# Designing a nanobody against Kurthia ComFB

The target is the late competence development protein ComFB from Kurthia.

Target sequence: MEQTVPLVNVTEEIVRGTVRFLLNGPEYPMYCSCAKCEAKISAIALNHLQSHYVVTAEDRDRAFEYLRQQAQLAELNRQVIHAIHIIGQNTHKSE

Starting nanobody, numbered sequentially rather than by an antibody scheme: QVQLVESGGGLVQAGDSLRLSCAASGRTASIFIMAWFRQAPGKEREFVAAIFLFVDIAYYADSVRGRFTISKDNAKNTVNLRMNSLKSEDTAIYYCAANTAYYYKPYYRLDGYDYWGQGTQVTVSS

Folding the sequences together gives this model.
Amino acid sequence: MEQTVPLVNVTEEIVRGTVRFLLNGPEYPMYCSCAKCEAKISAIALNHLQSHYVVTAEDRDRAFEYLRQQAQLAELNRQVIHAIHIIGQNTHKSE
Amino acid sequence: QVQLVESGGGLVQAGDSLRLSCAASGRTASIFIMAWFRQAPGKEREFVAAIFLFVDIAYYADSVRGRFTISKDNAKNTVNLRMNSLKSEDTAIYYCAANTAYYYKPYYRLDGYDYWGQGTQVTVSS
């Protein structure tokens, strides 16, 4: 029943999922949704959010429950949206 | 280890409203997306609506946008689909789906979901 996971930052998991979900939706149709652009946006957002590292499945579940509370989600979402706008539409090609 | 149970289906008339519910149980803390799909007789299962549980943002198929609302319940672990202005074309088995991994296929694809309910029948008569 109990499962050990590698070192995991739950804030990163949620941010990356949120970025992917938003970029694949209708609100940002002109934004590139490739893996590199998702990573750039995620990095900007994560640098303004508190990390939440865990090593067990139970602590991962607990961190998810904490981070989905209204105040925590509002700040997370604010940073993700801000990061999307910082990166802008045409970052896919610059490498 | 997530179990999904749909409820709320039934027979209604065109123009009526109906509310479907999907209750999730088991290891639900890391569910990222919950969604509704439907399968009409003789057709492929198609996307209806999805809600991302960490951003409270919902997406809809074009055919239901403006008529259907997906929402999560404050009781947590339950997602609802309020269906207004029902049409005969909405007749289908409605399936609840969930996933727990963010490195997968887009939210509108069937293979993007790890867990499925048994389905609930919605029949809209003219």

All structures and binding effects described here are computed, not measured.

1. Does the variant with p.Ser30Thr and p.Tyr102Phe retain less affinity than the starting design? Yes, it is predicted to retain less. In the binder's CDR1, Ser30 rests against target Phe64, whereas threonine only grazes target Arg60, Asp61 and Arg68. In CDR3, removing the hydroxyl of Tyr102 keeps the ring against target Glu13 and Gly17 but loses Arg16. Either change could be responsible, and neither is kept.

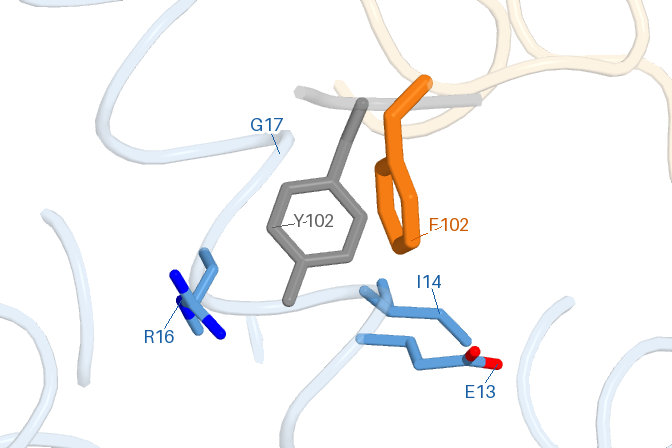
The p.Tyr102Phe change, with the old side chain in gray, the new one in orange, and target Glu13, Ile14, Arg16 and Gly17 in blue. These views use one predicted model apiece and draw its polar contacts as dashes; the discussion ignores those that don't recur across predictions.

2. Would the p.Phe52Asn variant bind less well than the starting design? No, it is predicted to bind better. Phe52 in CDR2 covers target Gly17, Thr18 and Phe21, while the smaller asparagine touches only Phe21. Elsewhere, binder Phe32 trades target Phe64 for Thr18, binder Ala101 reaches target Glu13, and binder Tyr104 replaces Tyr102 against target Arg16. Removing the ring may let the loops settle more comfortably on the helix. This becomes the best design so far.

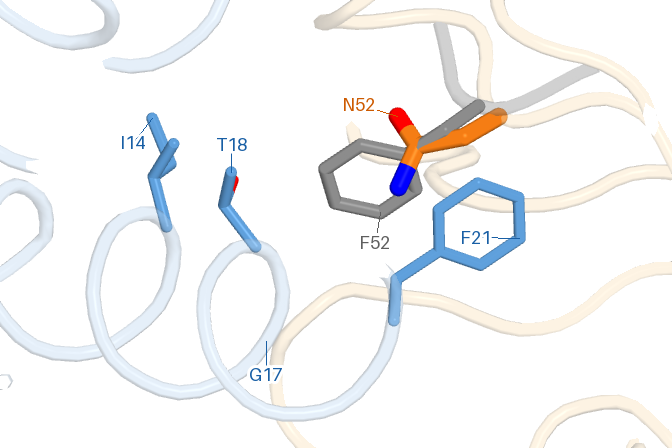
The p.Phe52Asn change beside target Ile14, Gly17, Thr18 and Phe21.

3. Might p.Val55Thr make this nanobody a weaker binder? Yes, weaker by prediction. Val55 in CDR2 lies against target Thr18 and Phe21, and threonine hardly reaches either. The two side chains have nearly the same shape, so the likely problem is a hydroxyl where a methyl suited the partly nonpolar surface. Valine stays.

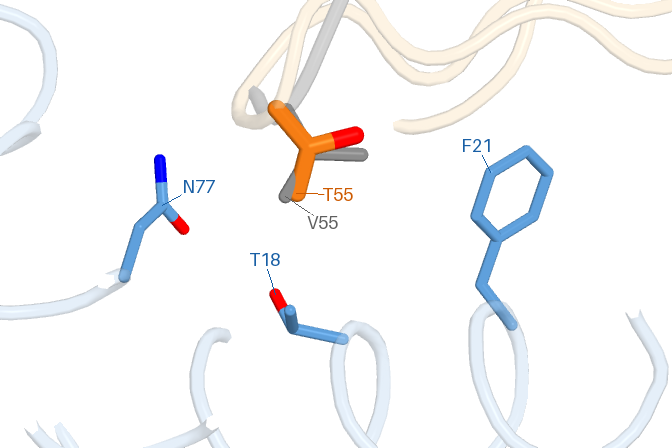
The p.Val55Thr change beside target Thr18, Phe21 and Asn77.

4. How would binding shift if the binder took on p.Ala29His and p.Pro106Gln? It is expected to weaken. In CDR1, His29 preserves alanine's contact with target Glu65 and its backbone hydrogen bond to target Arg68, but leaves Asp61. In CDR3, Gln106 forms a hydrogen bond to target Asn24, which proline only brushes. That bond evidently does not make up for the pair's costs, and both changes are dropped.

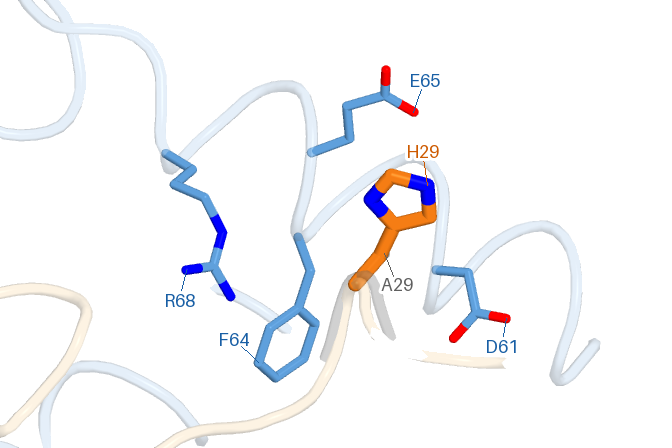
The p.Ala29His change beside target Asp61, Phe64, Glu65 and Arg68.

5. Is p.Val55Leu a neutral change as far as binding goes? Yes, it is modelled as neutral. Leucine keeps valine's contacts with target Thr18 and Phe21 and extends to Leu22 and Asn77, while binder Tyr102 gains a hydrogen bond to target Arg60. The site accepts a larger nonpolar group, though the contacts do not explain why the additions bring no benefit. The change is not kept.

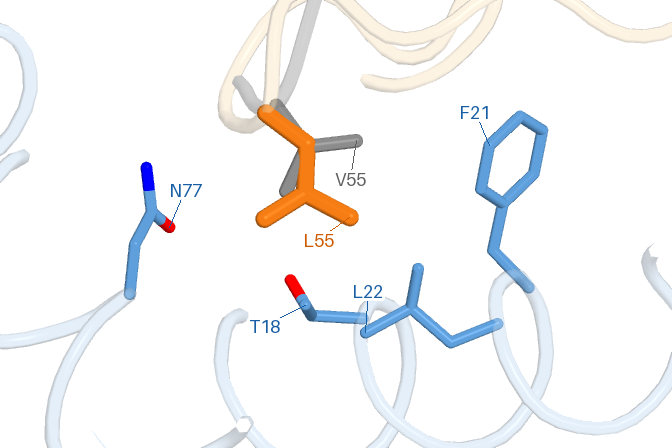
The p.Val55Leu change beside target Thr18, Phe21, Leu22 and Asn77.

6. Is the p.Tyr107Arg variant a stronger binder? No, it is predicted to be much weaker. Tyr107 in CDR3 leans on target Phe21 and Asn24 and hydrogen-bonds to the Asn24 backbone. Arginine preserves the bond but loses the packing, which suggests that the aromatic ring supplies something a flexible, charged chain cannot. Tyrosine stays.

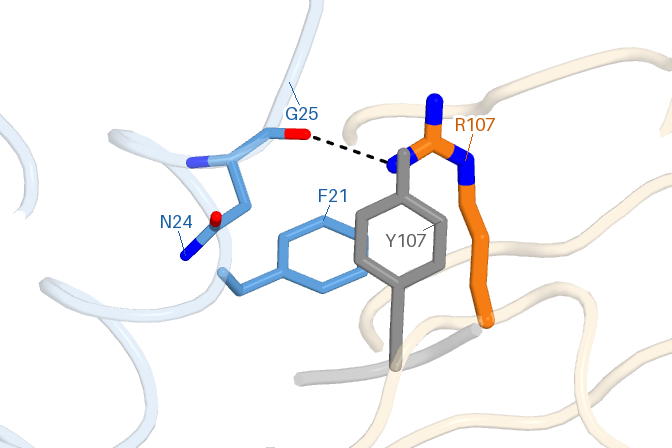
The p.Tyr107Arg change beside target Phe21, Asn24 and Gly25.

7. Does the variant with p.Arg27Val and p.Leu53Met retain less affinity than the best design so far? Yes, its computed affinity is lower. Arg27 in CDR1 forms a salt bridge with target Asp61, which short, uncharged valine cannot replace. Position 53 in CDR2 only skims target Arg68 with either side chain. The lost charge pair is the likelier cause, although it is not tested alone. Both changes are discarded.

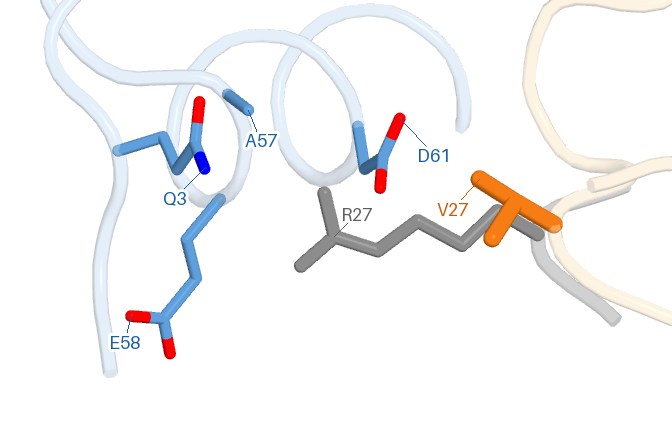
The p.Arg27Val change beside target Ala57, Glu58 and Asp61.

8. Would the p.Ala29Tyr variant bind less well than the best design so far? Yes, far less well in the prediction. Tyrosine still touches target Asp61 and Glu65, but the backbone hydrogen bond to target Arg68 disappears, as do CDR3 contacts from binder Ala101 and Tyr104. The bulky ring may push the loop out of position. Alanine stays.

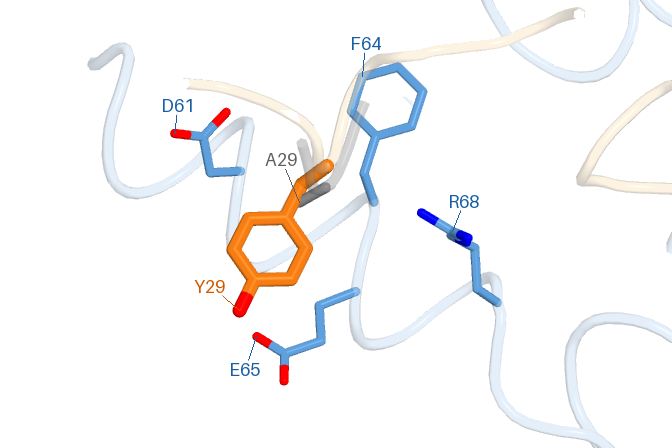
The p.Ala29Tyr change beside target Asp61, Phe64, Glu65 and Arg68.

9. Might p.Phe54Ile and p.Lys105Tyr together make this a weaker binder? Yes, the predicted loss is large. Phe54 in CDR2 nestles among target Ile14, Phe64, Arg68 and Leu73, with a backbone hydrogen bond to target Asn77. Isoleucine loses Phe64 and that bond. Position 105 in CDR3 stays at the fringe of target Arg20. An underfilled hydrophobic pocket is a plausible cause, though the two changes are not separated. Neither is kept.

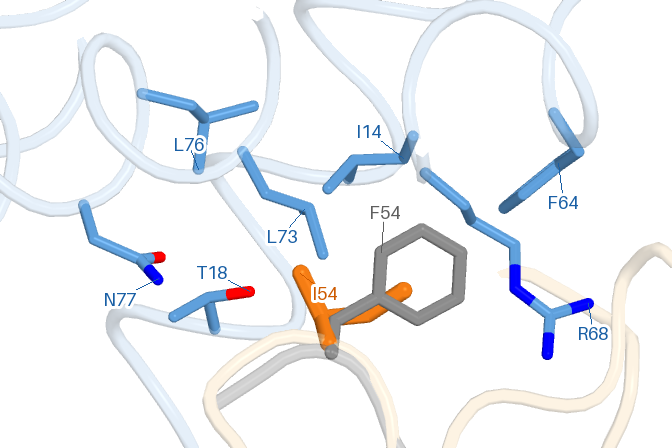
The p.Phe54Ile change among target Ile14, Phe64, Arg68, Leu73 and Asn77.

10. How would binding shift with p.Phe32Leu and p.Tyr102Arg? It is expected to stay about the same. Phe32 in CDR1 spans target Ile14, Gly17 and Thr18, while leucine reaches only Gly17. Arginine at binder position 102 gives up target Glu13 and puts a positive charge near target Arg60. Both look costly, so the contacts do not explain the even result. The best design so far stands.

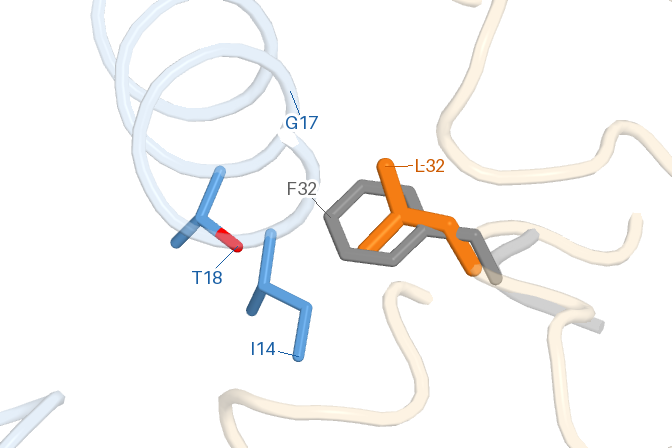
The p.Phe32Leu change beside target Ile14, Gly17 and Thr18.

11. Is p.Phe32Asn neutral for binding? No, it is predicted to be beneficial. Asparagine gives up the ring's packing against target Ile14, Gly17 and Thr18, retaining only a faint touch on Gly17. No new contact accounts for the gain. As at binder position 52, a small polar side chain may simply be easier to accommodate against this helix. The change is carried forward with p.Phe52Asn.

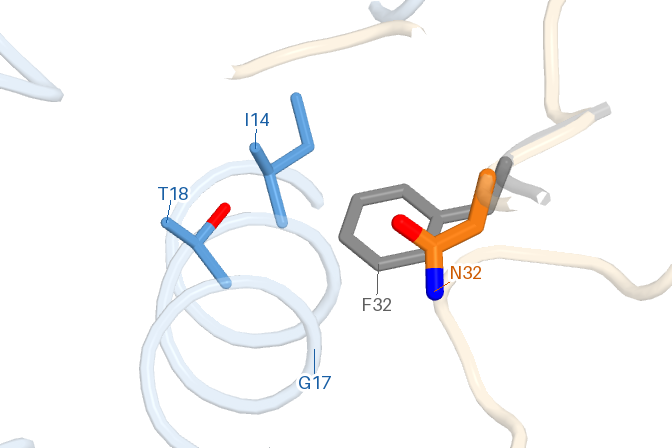
The p.Phe32Asn change beside target Ile14, Gly17 and Thr18.

12. Is the p.Ile33Met variant a stronger binder? No, it is modelled as far weaker. Both side chains at this CDR1 position meet target Phe21, so the contacts alone offer no explanation. Isoleucine branches at its beta carbon, next to the backbone, and may give the target's ring a firmer seat than flexible methionine does. Isoleucine stays.

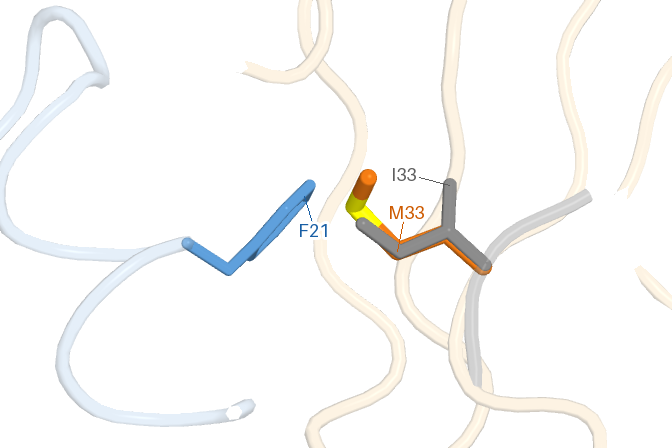
The p.Ile33Met change beside target Phe21.

13. Does the variant with p.Ala29Gly and p.Tyr102Met retain less affinity than the best design so far? Yes, much less by prediction. Glycine keeps the backbone bond to target Arg68 but, lacking a methyl, loses Glu65. Methionine touches target Glu13 as tyrosine does, while neighbouring binder Ala101 loses target Glu13 and Phe64. Both changes add flexibility, which may unsettle their loops. Neither is kept.

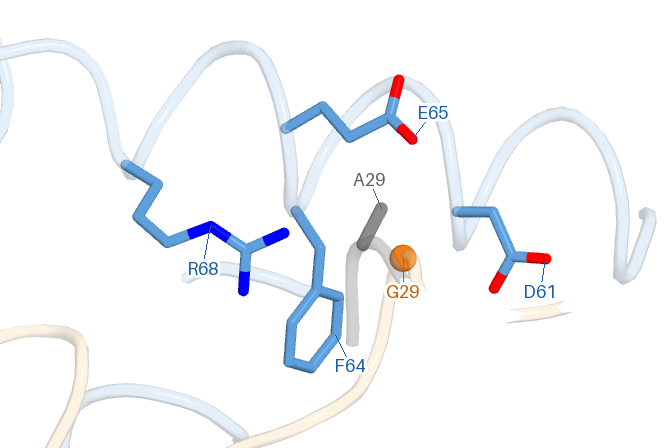
The p.Ala29Gly change beside target Asp61, Phe64, Glu65 and Arg68.

14. Would the variant with p.Ala29Ser and p.Lys105Arg bind less well than the best design so far? Yes, computed binding falls sharply. Serine keeps the backbone bond to target Arg68 and adds a hydrogen bond to Asp61, but leaves Glu65. Arginine at 105 finds no lasting partner. Nearby, binder Ala101 loses its packing, and a backbone bond to target Arg20 passes from binder Tyr104 to Tyr102. Either loop could account for the loss, and both changes are dropped.

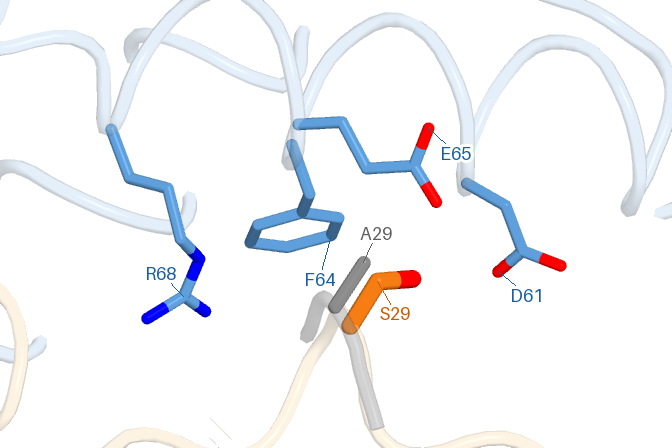
The p.Ala29Ser change beside target Asp61, Phe64, Glu65 and Arg68.

15. Might p.Val55Ala and p.Asp114Gln make this a weaker binder? Not weaker; it is predicted to be stronger, in fact. Binder Val55 now contacts target Thr18, Phe21, Leu22 and Asn77, whereas alanine only grazes Thr18 and Asn77. Position 114 in CDR3 has no stable target contact before or after. Less crowding at 55 or the removal of a negative charge at 114 could help, but the contacts do not settle it. Both changes join the best design so far.

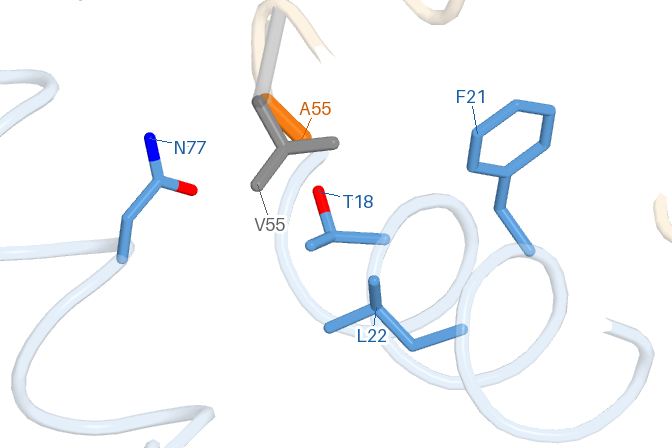
The p.Val55Ala change beside target Thr18, Phe21, Leu22 and Asn77.

16. How would binding shift if the binder took on p.Ile33Leu and p.Tyr59Trp? It is expected to weaken greatly. Tyr59 in CDR2 lies along target Phe21, Gly25, Pro26 and Glu27, and hydrogen-bonds to Glu27. Tryptophan, larger and without a hydroxyl, loses Glu27 altogether. Leucine at 33 still meets target Phe21 but lacks isoleucine's beta branch. Either difference may matter, and neither change is kept.

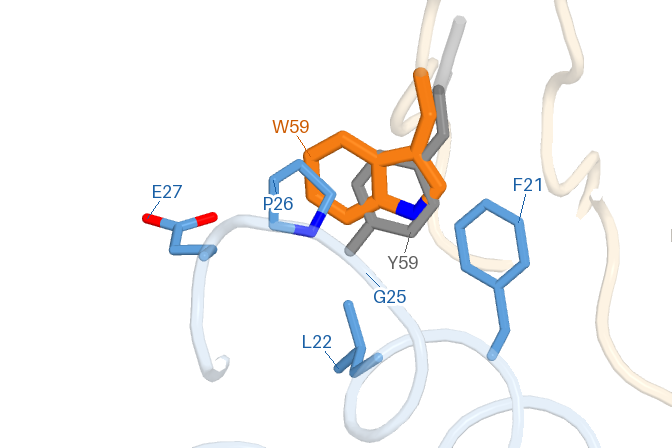
The p.Tyr59Trp change beside target Phe21, Gly25, Pro26 and Glu27.

17. Is p.Ser30Tyr a neutral change as far as binding goes? No, it is predicted to be very detrimental. Tyrosine keeps serine's contact with target Phe64 and adds Arg60, so no missing contact explains the loss. This part of CDR1 may have too little room to take a larger side chain without strain. Serine stays.

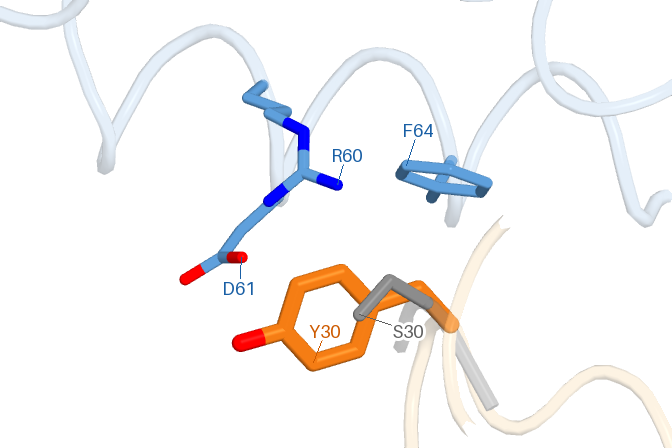
The p.Ser30Tyr change beside target Arg60, Asp61 and Phe64.

18. Is the p.Tyr59Leu variant a stronger binder? No, its modelled binding is much weaker. Leucine touches target Phe21 and Asn24 but loses the loop from Gly25 to Glu27, including the hydrogen bond. Binder Phe54 and Tyr104 also lose their backbone bonds to the target, and new bonds from binder Ser30 do not compensate. As with tryptophan, the loss of Glu27 suggests that tyrosine's reach and hydroxyl suit this loop. Tyrosine stays.

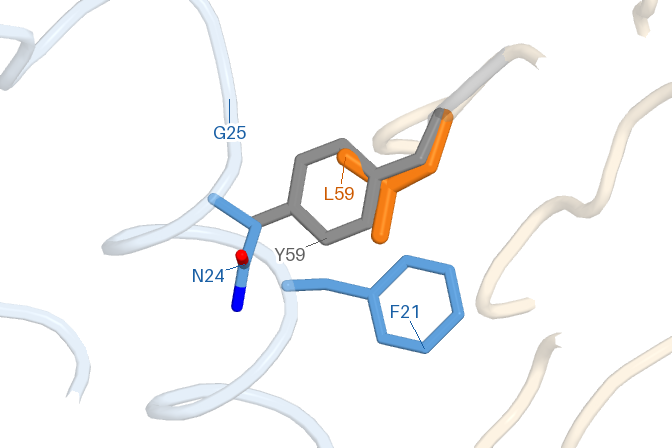
The p.Tyr59Leu change beside target Phe21, Asn24 and Gly25, with the old binder laid onto the new pose.

19. Does the p.Ile33Val variant retain less affinity than the best design so far? No, it is predicted to retain about the same. Valine is one carbon smaller but keeps both the beta branch and the contact with target Phe21. Given the losses with methionine and the leucine-containing pair, branching seems to matter more than size here. With no gain, isoleucine stays.

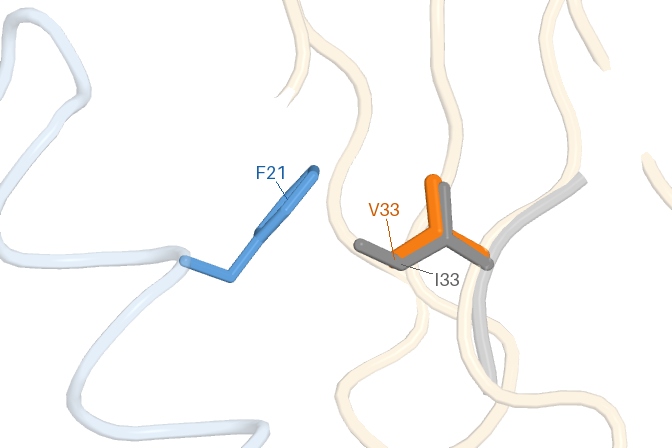
The p.Ile33Val change beside target Phe21.

The best design overall is variant 15, which carries p.Phe32Asn, p.Phe52Asn, p.Val55Ala and p.Asp114Gln. It is predicted to bind far better than the starting nanobody, and its interface is modelled with confidence.

Final sequence: QVQLVESGGGLVQAGDSLRLSCAASGRTASINIMAWFRQAPGKEREFVAAINLFADIAYYADSVRGRFTISKDNAKNTVNLRMNSLKSEDTAIYYCAANTAYYYKPYYRLDGYQYWGQGTQVTVSS

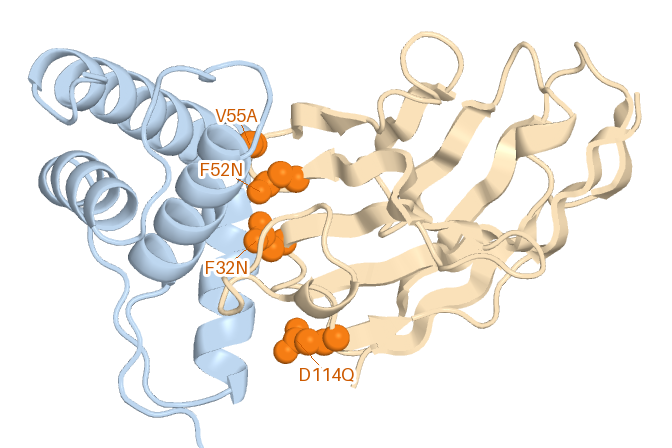
The whole final complex, with the target in pale blue, the binder in pale orange, and side chains that differ from the start as orange spheres.

The predictions favor a binder that surrounds target Phe21, here with Ile33, Asn52, Ile57, Tyr59 and Tyr107. Binder position 33 does best with a beta-branched hydrophobic side chain, and positions 59 and 107 with tyrosines that combine ring packing with a hydrogen bond. Paired changes also support keeping binder Phe54 in the pocket lined by target Ile14, Phe64, Arg68 and Leu73, and binder Arg27 opposite target Asp61.

Around these anchors, the predictions favor small binder residues: alanine at 29, with its backbone bond to target Arg68, serine at 30, and asparagine at 32 and 52, near target Gly17. Position 55 accepts nonpolar side chains of several sizes but fares worse with threonine. The predictions argue against bulky rings at 29, 30, 32 and 52, against replacing the aromatic anchors, and against adding contacts for their own sake, since every improving variant puts a smaller side chain at the interface.